The target is a bacterial aminotransferase.

Target sequence: MKITSKKRNLVIENNGNKIVEIQYRNWISNKVKTKLNGQTIEIKNKTIWRSELEIFKNSKKIGDITFKWNGNAIIKILNDKEEAIFSLKAKGFMKPYFELRNEESELVFVLKSSFKWRKMNYDFEVESIQNIYDENRILELLIYTAIVSRRYMINIAGAAGGAA

Starting binder sequence: MSEKITLNEEELRDLLSIAFGSLESLLKSLKKKGASEEELLKVADEFFERVFEFVGKFDVDQKIFWRFIFEKARAMLKFLKELLSSN

Co-folded model of the target and the binder:
Amino acid sequence: MKITSKKRNLVIENNGNKIVEIQYRNWISNKVKTKLNGQTIEIKNKTIWRSELEIFKNSKKIGDITFKWNGNAIIKILNDKEEAIFSLKAKGFMKPYFELRNEESELVFVLKSSFKWRKMNYDFEVESIQNIYDENRILELLIYTAIVSRRYMINIAGAAGGAA
Amino acid sequence: MSEKITLNEEELRDLLSIAFGSLESLLKSLKKKGASEEELLKVADEFFERVFEFVGKFDVDQKIFWRFIFEKARAMLKFLKELLSSN
């Protein structure tokens, strides 16, 4: 399973087949829209300080993403009165990778970044998907982690990628 | 803990300039020998991977490294466009 950059957008693919397209309203903004299982997911800045994102499903707030100093992030999802908390940790230096873990510190999956010099942008390989959650939950988490991981890659590059 | 040699901005710039200058010379030579666009692109793809691996052996400023990599990628796109449209 891969997450590929297509202009402003990210596409989650399996065996070359597009599963989800994450549509950015702005080419560096984390203000995004996508569809999963007939539901519209929107992700927007919570405040002008850009330290938090809000997650909406069909216009109802279902969670948030909080960014930490060290480039890590906390993803909270409220589902039927249950709050699920995930932590995303950025690792590596030249080829960053991102480990998503649940509250029990169980690994959910890994995203490995890849710089695509022809596109002047980043793709991600999805690895080590654990059989902890069903496919729909994994896809949902991939959407959120793709957005966070892309933001991290842009931040470490600064404004260097003018075409990205 | 590995002890890595530190490269400052000028040293990193010089390293990458020499490396990518050599790549350009190689691509010109391969084009003259009849290499296809696909073959030239594969050589460049592999070269970028080797640059990441090699620079990873040094202690460098991450933001400076990415600035130079984007600069070299932009230059390589221009170089290949010109190379493939010549002759």

All structures and effects described here were computed from predicted models of the interface, not measured.

## Variant 1: positions 44, 67 and 77

Changing binder Ala44 to Glu, Arg67 to Tyr and Leu77 to Lys was predicted to be very damaging. No reliable complex emerged. Ala44 and Leu77 had both touched target Trp117, while Arg67 had no steady partner. Charges beside that largely nonpolar ring may have been costly, but the starting binder remained the working design.

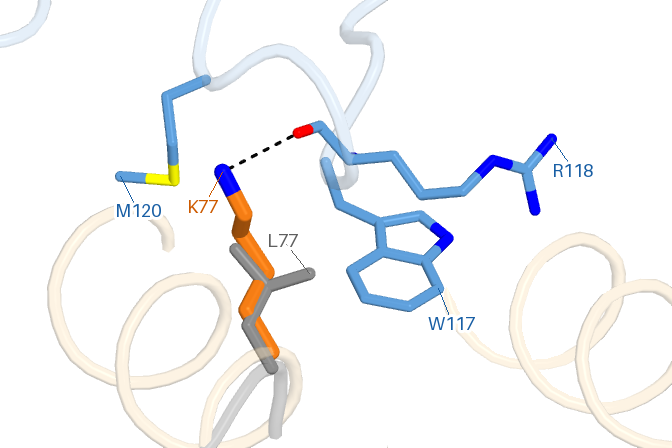
Leu77 to Lys near target Trp117, Arg118 and Met120, with the old side chain gray, the new one orange and the target blue. Each close-up shows one of several predicted models, with close polar atoms joined by dashes; the discussion ignores those that don't recur across predictions.

## Variant 2: positions 70 and 77

With Phe70 to Trp and Leu77 to His, both in the binder's third helix, computed binding went up. Trp70 kept the contacts with target Phe115, Met120, Tyr122 and Ala157, traded Gly161 for Ala159, and hydrogen-bonded to Tyr122, which a phenylalanine ring cannot do. His77 still lay against target Trp117 and Met120 but added hydrogen bonds to the backbone of Trp117 and Arg118. Binder Glu38 also gained a salt bridge to target Arg118.

Either change could have helped by adding polar bonds while preserving packing. Both entered the working design.

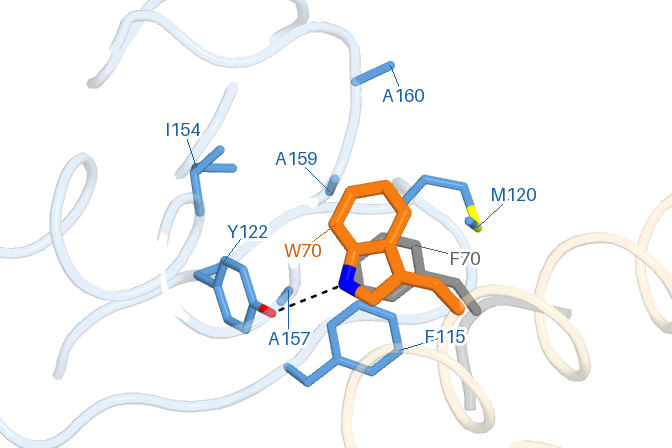
Phe70 to Trp among target Phe115, Met120, Tyr122, Ala157 and Ala159.

## Variant 3: position 62

Binder Gln62 to Ile was predicted to be advantageous. Glutamine had touched target Phe93 and Ile156 and hydrogen-bonded to the Phe93 backbone. Isoleucine kept both neighbors but gave up the bond, and binder Val60 lost contact with target Met94. A nonpolar side chain apparently suited this greasy patch well enough to outweigh those losses. Ile62 was carried forward.

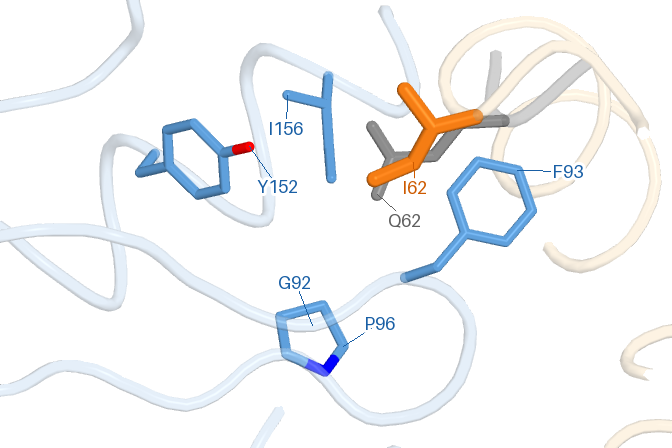
Gln62 to Ile beside target Phe93 and Ile156.

## Variant 4: positions 41, 52 and 66

Predicted binding was much weaker after binder Leu41 to Ile, Phe52 to Met and Trp66 to Leu. The model could not place the variant confidently. Leu41 had rested on target Trp117 and Arg118, Phe52 on Phe115, and Trp66 on Pro96, Phe115, Tyr122, Met153, Ile156 and Ala157. Leucine may have underfilled that broad site, although its effect was not isolated. None of these changes was kept.

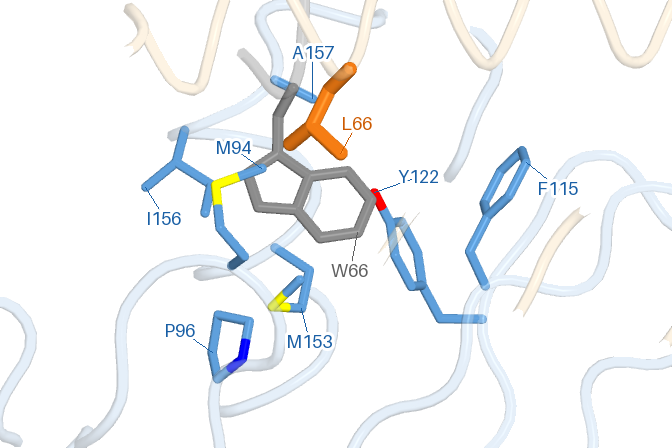
Trp66 to Leu among target Pro96, Phe115, Tyr122, Met153, Ile156 and Ala157.

## Variant 5: positions 42, 45 and 67

Binder Lys42 to Glu, Asp45 to Glu and Arg67 to Pro sent computed binding sharply down. No dependable arrangement was found. Lys42 and Arg67 had only grazed the target, whereas Asp45 had hydrogen-bonded to target Trp117 and paired with Arg118. The longer glutamate might have misaligned those bonds, or proline might have disrupted the third helix. The working design stood.

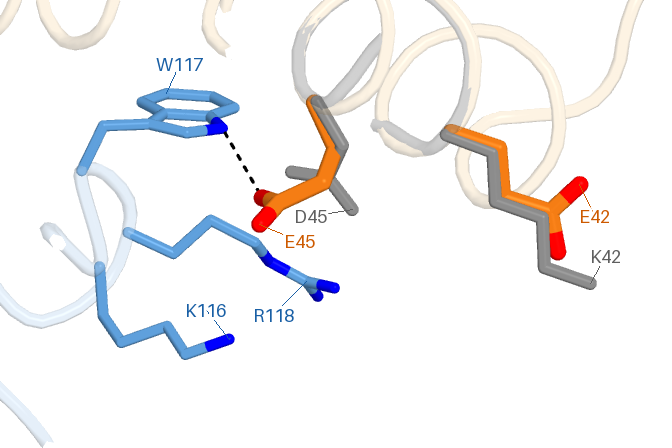
Asp45 to Glu and Lys42 to Glu near target Trp117 and Arg118.

## Variant 6: positions 62, 63 and 66

The combination of binder Ile62 to Glu, Lys63 to Glu and Trp66 to Arg was predicted to be very harmful. Its position on the target became uncertain. All three original residues had touched target Ile156, so the changes probably brought too much charge into a mostly hydrophobic area. They were discarded.

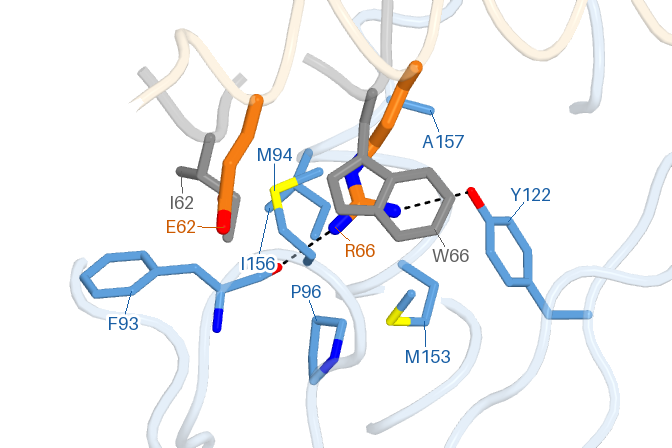
Trp66 to Arg and Ile62 to Glu near target Phe93, Tyr122, Met153 and Ile156.

## Variant 7: positions 52 and 70

When binder Phe52 went to Lys and Trp70 back to Phe, predicted binding was far weaker. Phe52 had leaned on target Phe115, but lysine only brushed that ring and Met94. Phe70 retained most of the tryptophan's packing while losing target Ala159 and the hydrogen bond to Tyr122. Either loss could have mattered, and the working design kept Phe52 and Trp70.

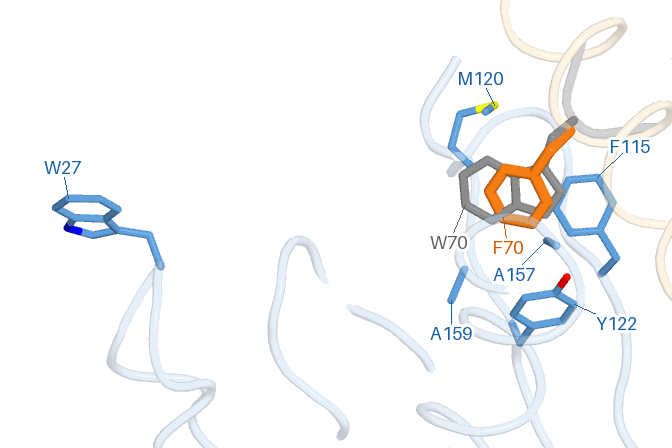
Trp70 to Phe among target Phe115, Met120, Tyr122, Ala157 and Ala159.

## Variant 8: positions 44 and 74

Computed binding went down steeply with binder Ala44 to Leu and Arg74 to Leu. Position 44 still touched target Trp117 and position 74 still touched Met120, though binder Met76 lost its contact with Trp117. The bulkier Leu44 may have crowded that ring, but the contacts did not explain so large a drop. The variant was set aside.

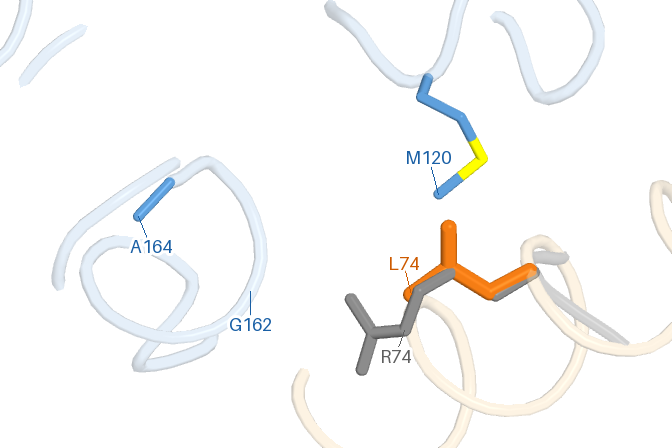
Arg74 to Leu beside target Met120.

## Variant 9: positions 41, 45 and 60

Together, binder Leu41 to Phe, Asp45 to Leu and Val60 to Leu were predicted to be severely damaging. No trustworthy complex resulted. Leucine could not reproduce the polar bonds of Asp45 to target Trp117 and Arg118, and a ring at position 41 may have crowded the same pair. Val60, in a loop, had touched target Phe93. The causes could not be separated, and nothing was carried forward.

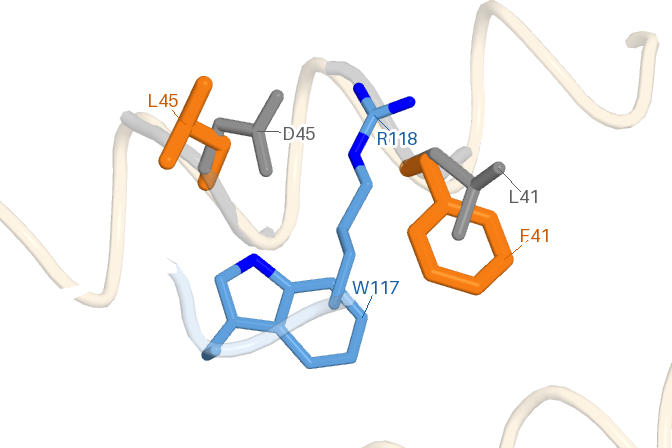
Asp45 to Leu and Leu41 to Phe, overlaid on the earlier design's pose near target Trp117 and Arg118.

## Variant 10: position 77

Binder His77 to Gly made predicted binding much weaker. Glycine scarcely reached target Trp117 and lost the backbone hydrogen bonds and the packing against Arg118 and Met120. The salt bridge from binder Glu38 to target Arg118 disappeared too. Histidine therefore seemed to anchor this target loop, although glycine may also have loosened the binder's helix. His77 stayed.

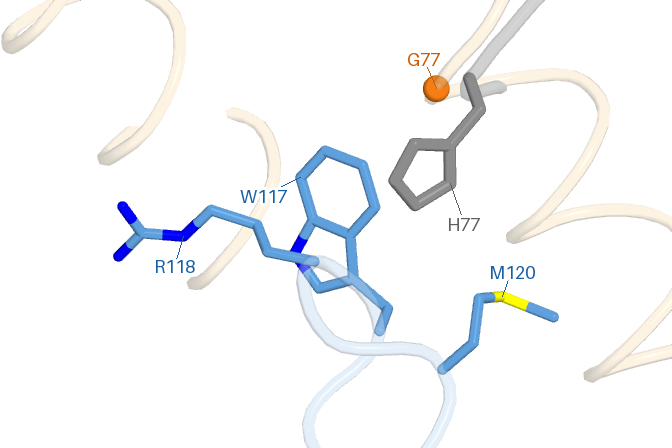
His77 to Gly near target Trp117, Arg118 and Met120.

## Variant 11: position 65

On its own, binder Phe65 to Asp was predicted to be highly harmful. The model no longer settled on a binding mode. Phe65 had lain against target Met94, and a small, charged side chain probably made a poor partner for methionine. The working design kept Phe65.

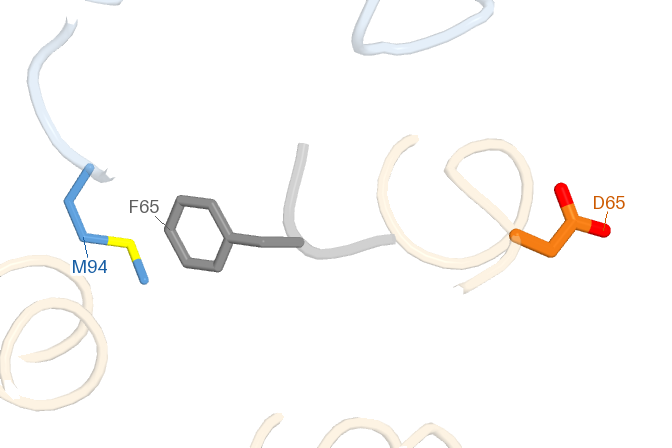
Phe65 to Asp, overlaid on the earlier design's pose beside target Met94.

## Variant 12: positions 41, 48 and 49

Binder Leu41 to Met, Phe48 to Val and Glu49 to Leu, all in the second helix, drove computed binding far down. The placement was unreliable. Leu41 and Phe48 had flanked target Trp117, and Glu49 had formed a salt bridge with target Lys95. Less coverage of the ring and loss of the charge pair were both plausible causes. The changes were dropped.

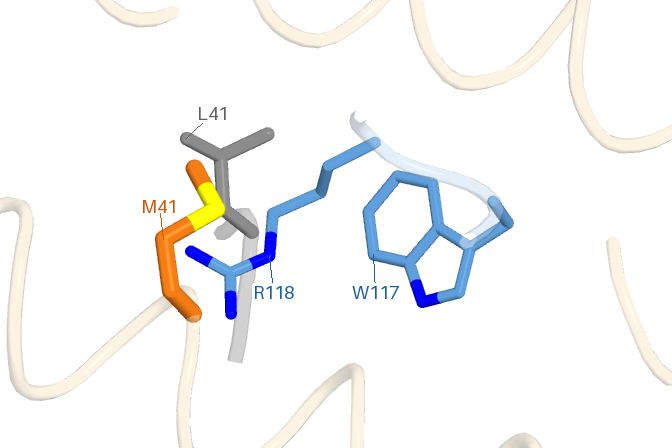
Leu41 to Met near target Trp117 and Arg118.

## Variant 13: positions 3, 19 and 63

Binder Glu3 to Lys, Ala19 to Met and Lys63 to Arg were jointly predicted to be helpful. Positions 3 and 19 made no steady target contact before or after, and Arg63 lay against target Ile156 as lysine had. The contacts thus left the gain unexplained. All three changes joined the working design.

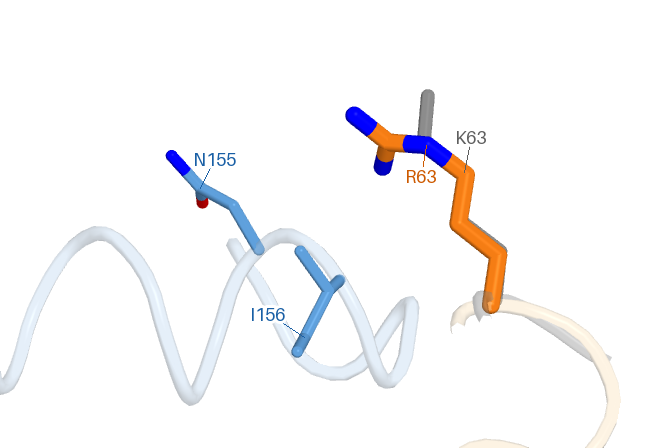
Lys63 to Arg beside target Asn155 and Ile156.

## Variant 14: positions 65, 67 and 77

Predicted binding was far weaker with binder Phe65 to Tyr, Arg67 to Lys and His77 to Asp. No convincing complex formed in the model. Arg67 had only skimmed target Ala157, but tyrosine brought a hydroxyl to the position facing target Met94, and aspartate lacked the ring that had fitted against target Trp117 and Met120. Any of these might have contributed, and none was retained.

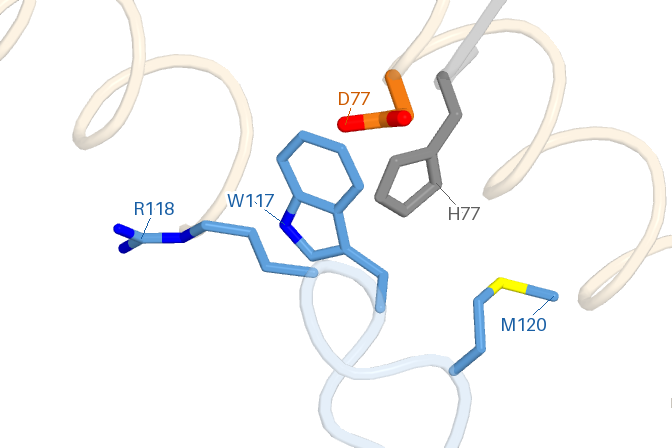
His77 to Asp near target Trp117, Arg118 and Met120.

## Variant 15: position 48

The single change of binder Phe48 to Lys was predicted to be very damaging. The binder could not be positioned with confidence. A flexible, charged chain had replaced the ring against target Trp117, suggesting that this position needed nonpolar bulk. Phe48 was kept.

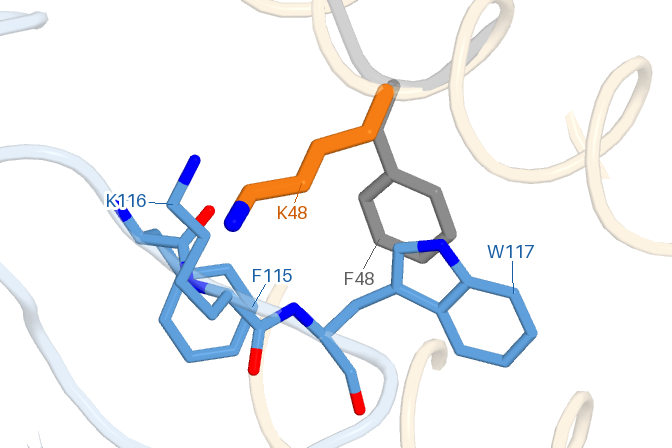
Phe48 to Lys, overlaid on the earlier design's pose near target Phe115 and Trp117.

## The resulting design

Variant 13 was the best overall, carrying Lys3, Met19, Ile62, Arg63, Trp70 and His77. Its interface was modelled confidently, and its predicted binding was far stronger than that of the starting binder.

Final binder sequence: MSKKITLNEEELRDLLSIMFGSLESLLKSLKKKGASEEELLKVADEFFERVFEFVGKFDVDIRIFWRFIWEKARAMHKFLKELLSSN

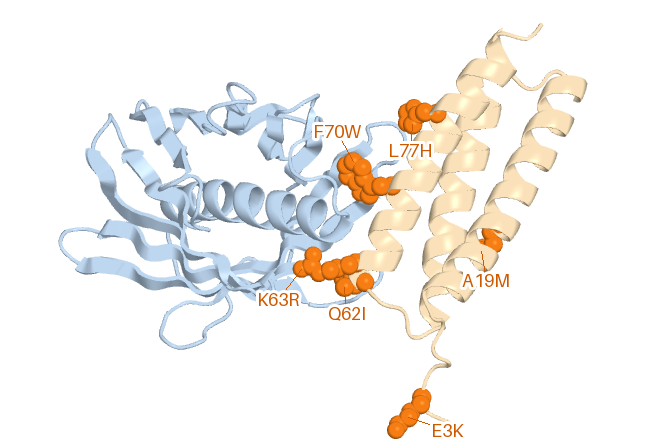
The final complex, with the target pale blue, the binder pale orange and side chains that differ from the start as orange spheres.

## What the predictions favored

The predictions favored a largely hydrophobic face on the binder's second and third helices. Target Trp117 was enclosed by binder Leu41, Ala44, Phe48, Met76, His77 and Leu80, while binder Phe52, Trp66, Ile69 and Trp70 gathered around target Phe115. Single changes supported a nonpolar side chain at binder position 62, phenylalanine over a charged residue at 48 and 65, and histidine over glycine at 77.

Polar bonds complemented this packing. Binder Trp70 bonded to target Tyr122 and His77 to the target backbone, while binder Glu38 and Asp45 paired with target Arg118, and Glu49 with target Lys95.

The clearest things to avoid were charge at binder positions 48 and 65 and removal of the side chain at 77. Combined changes also argued, less certainly, against shrinking Trp66 or Trp70, enlarging Ala44, removing the acidic groups at 45 and 49, or placing proline within a binding helix.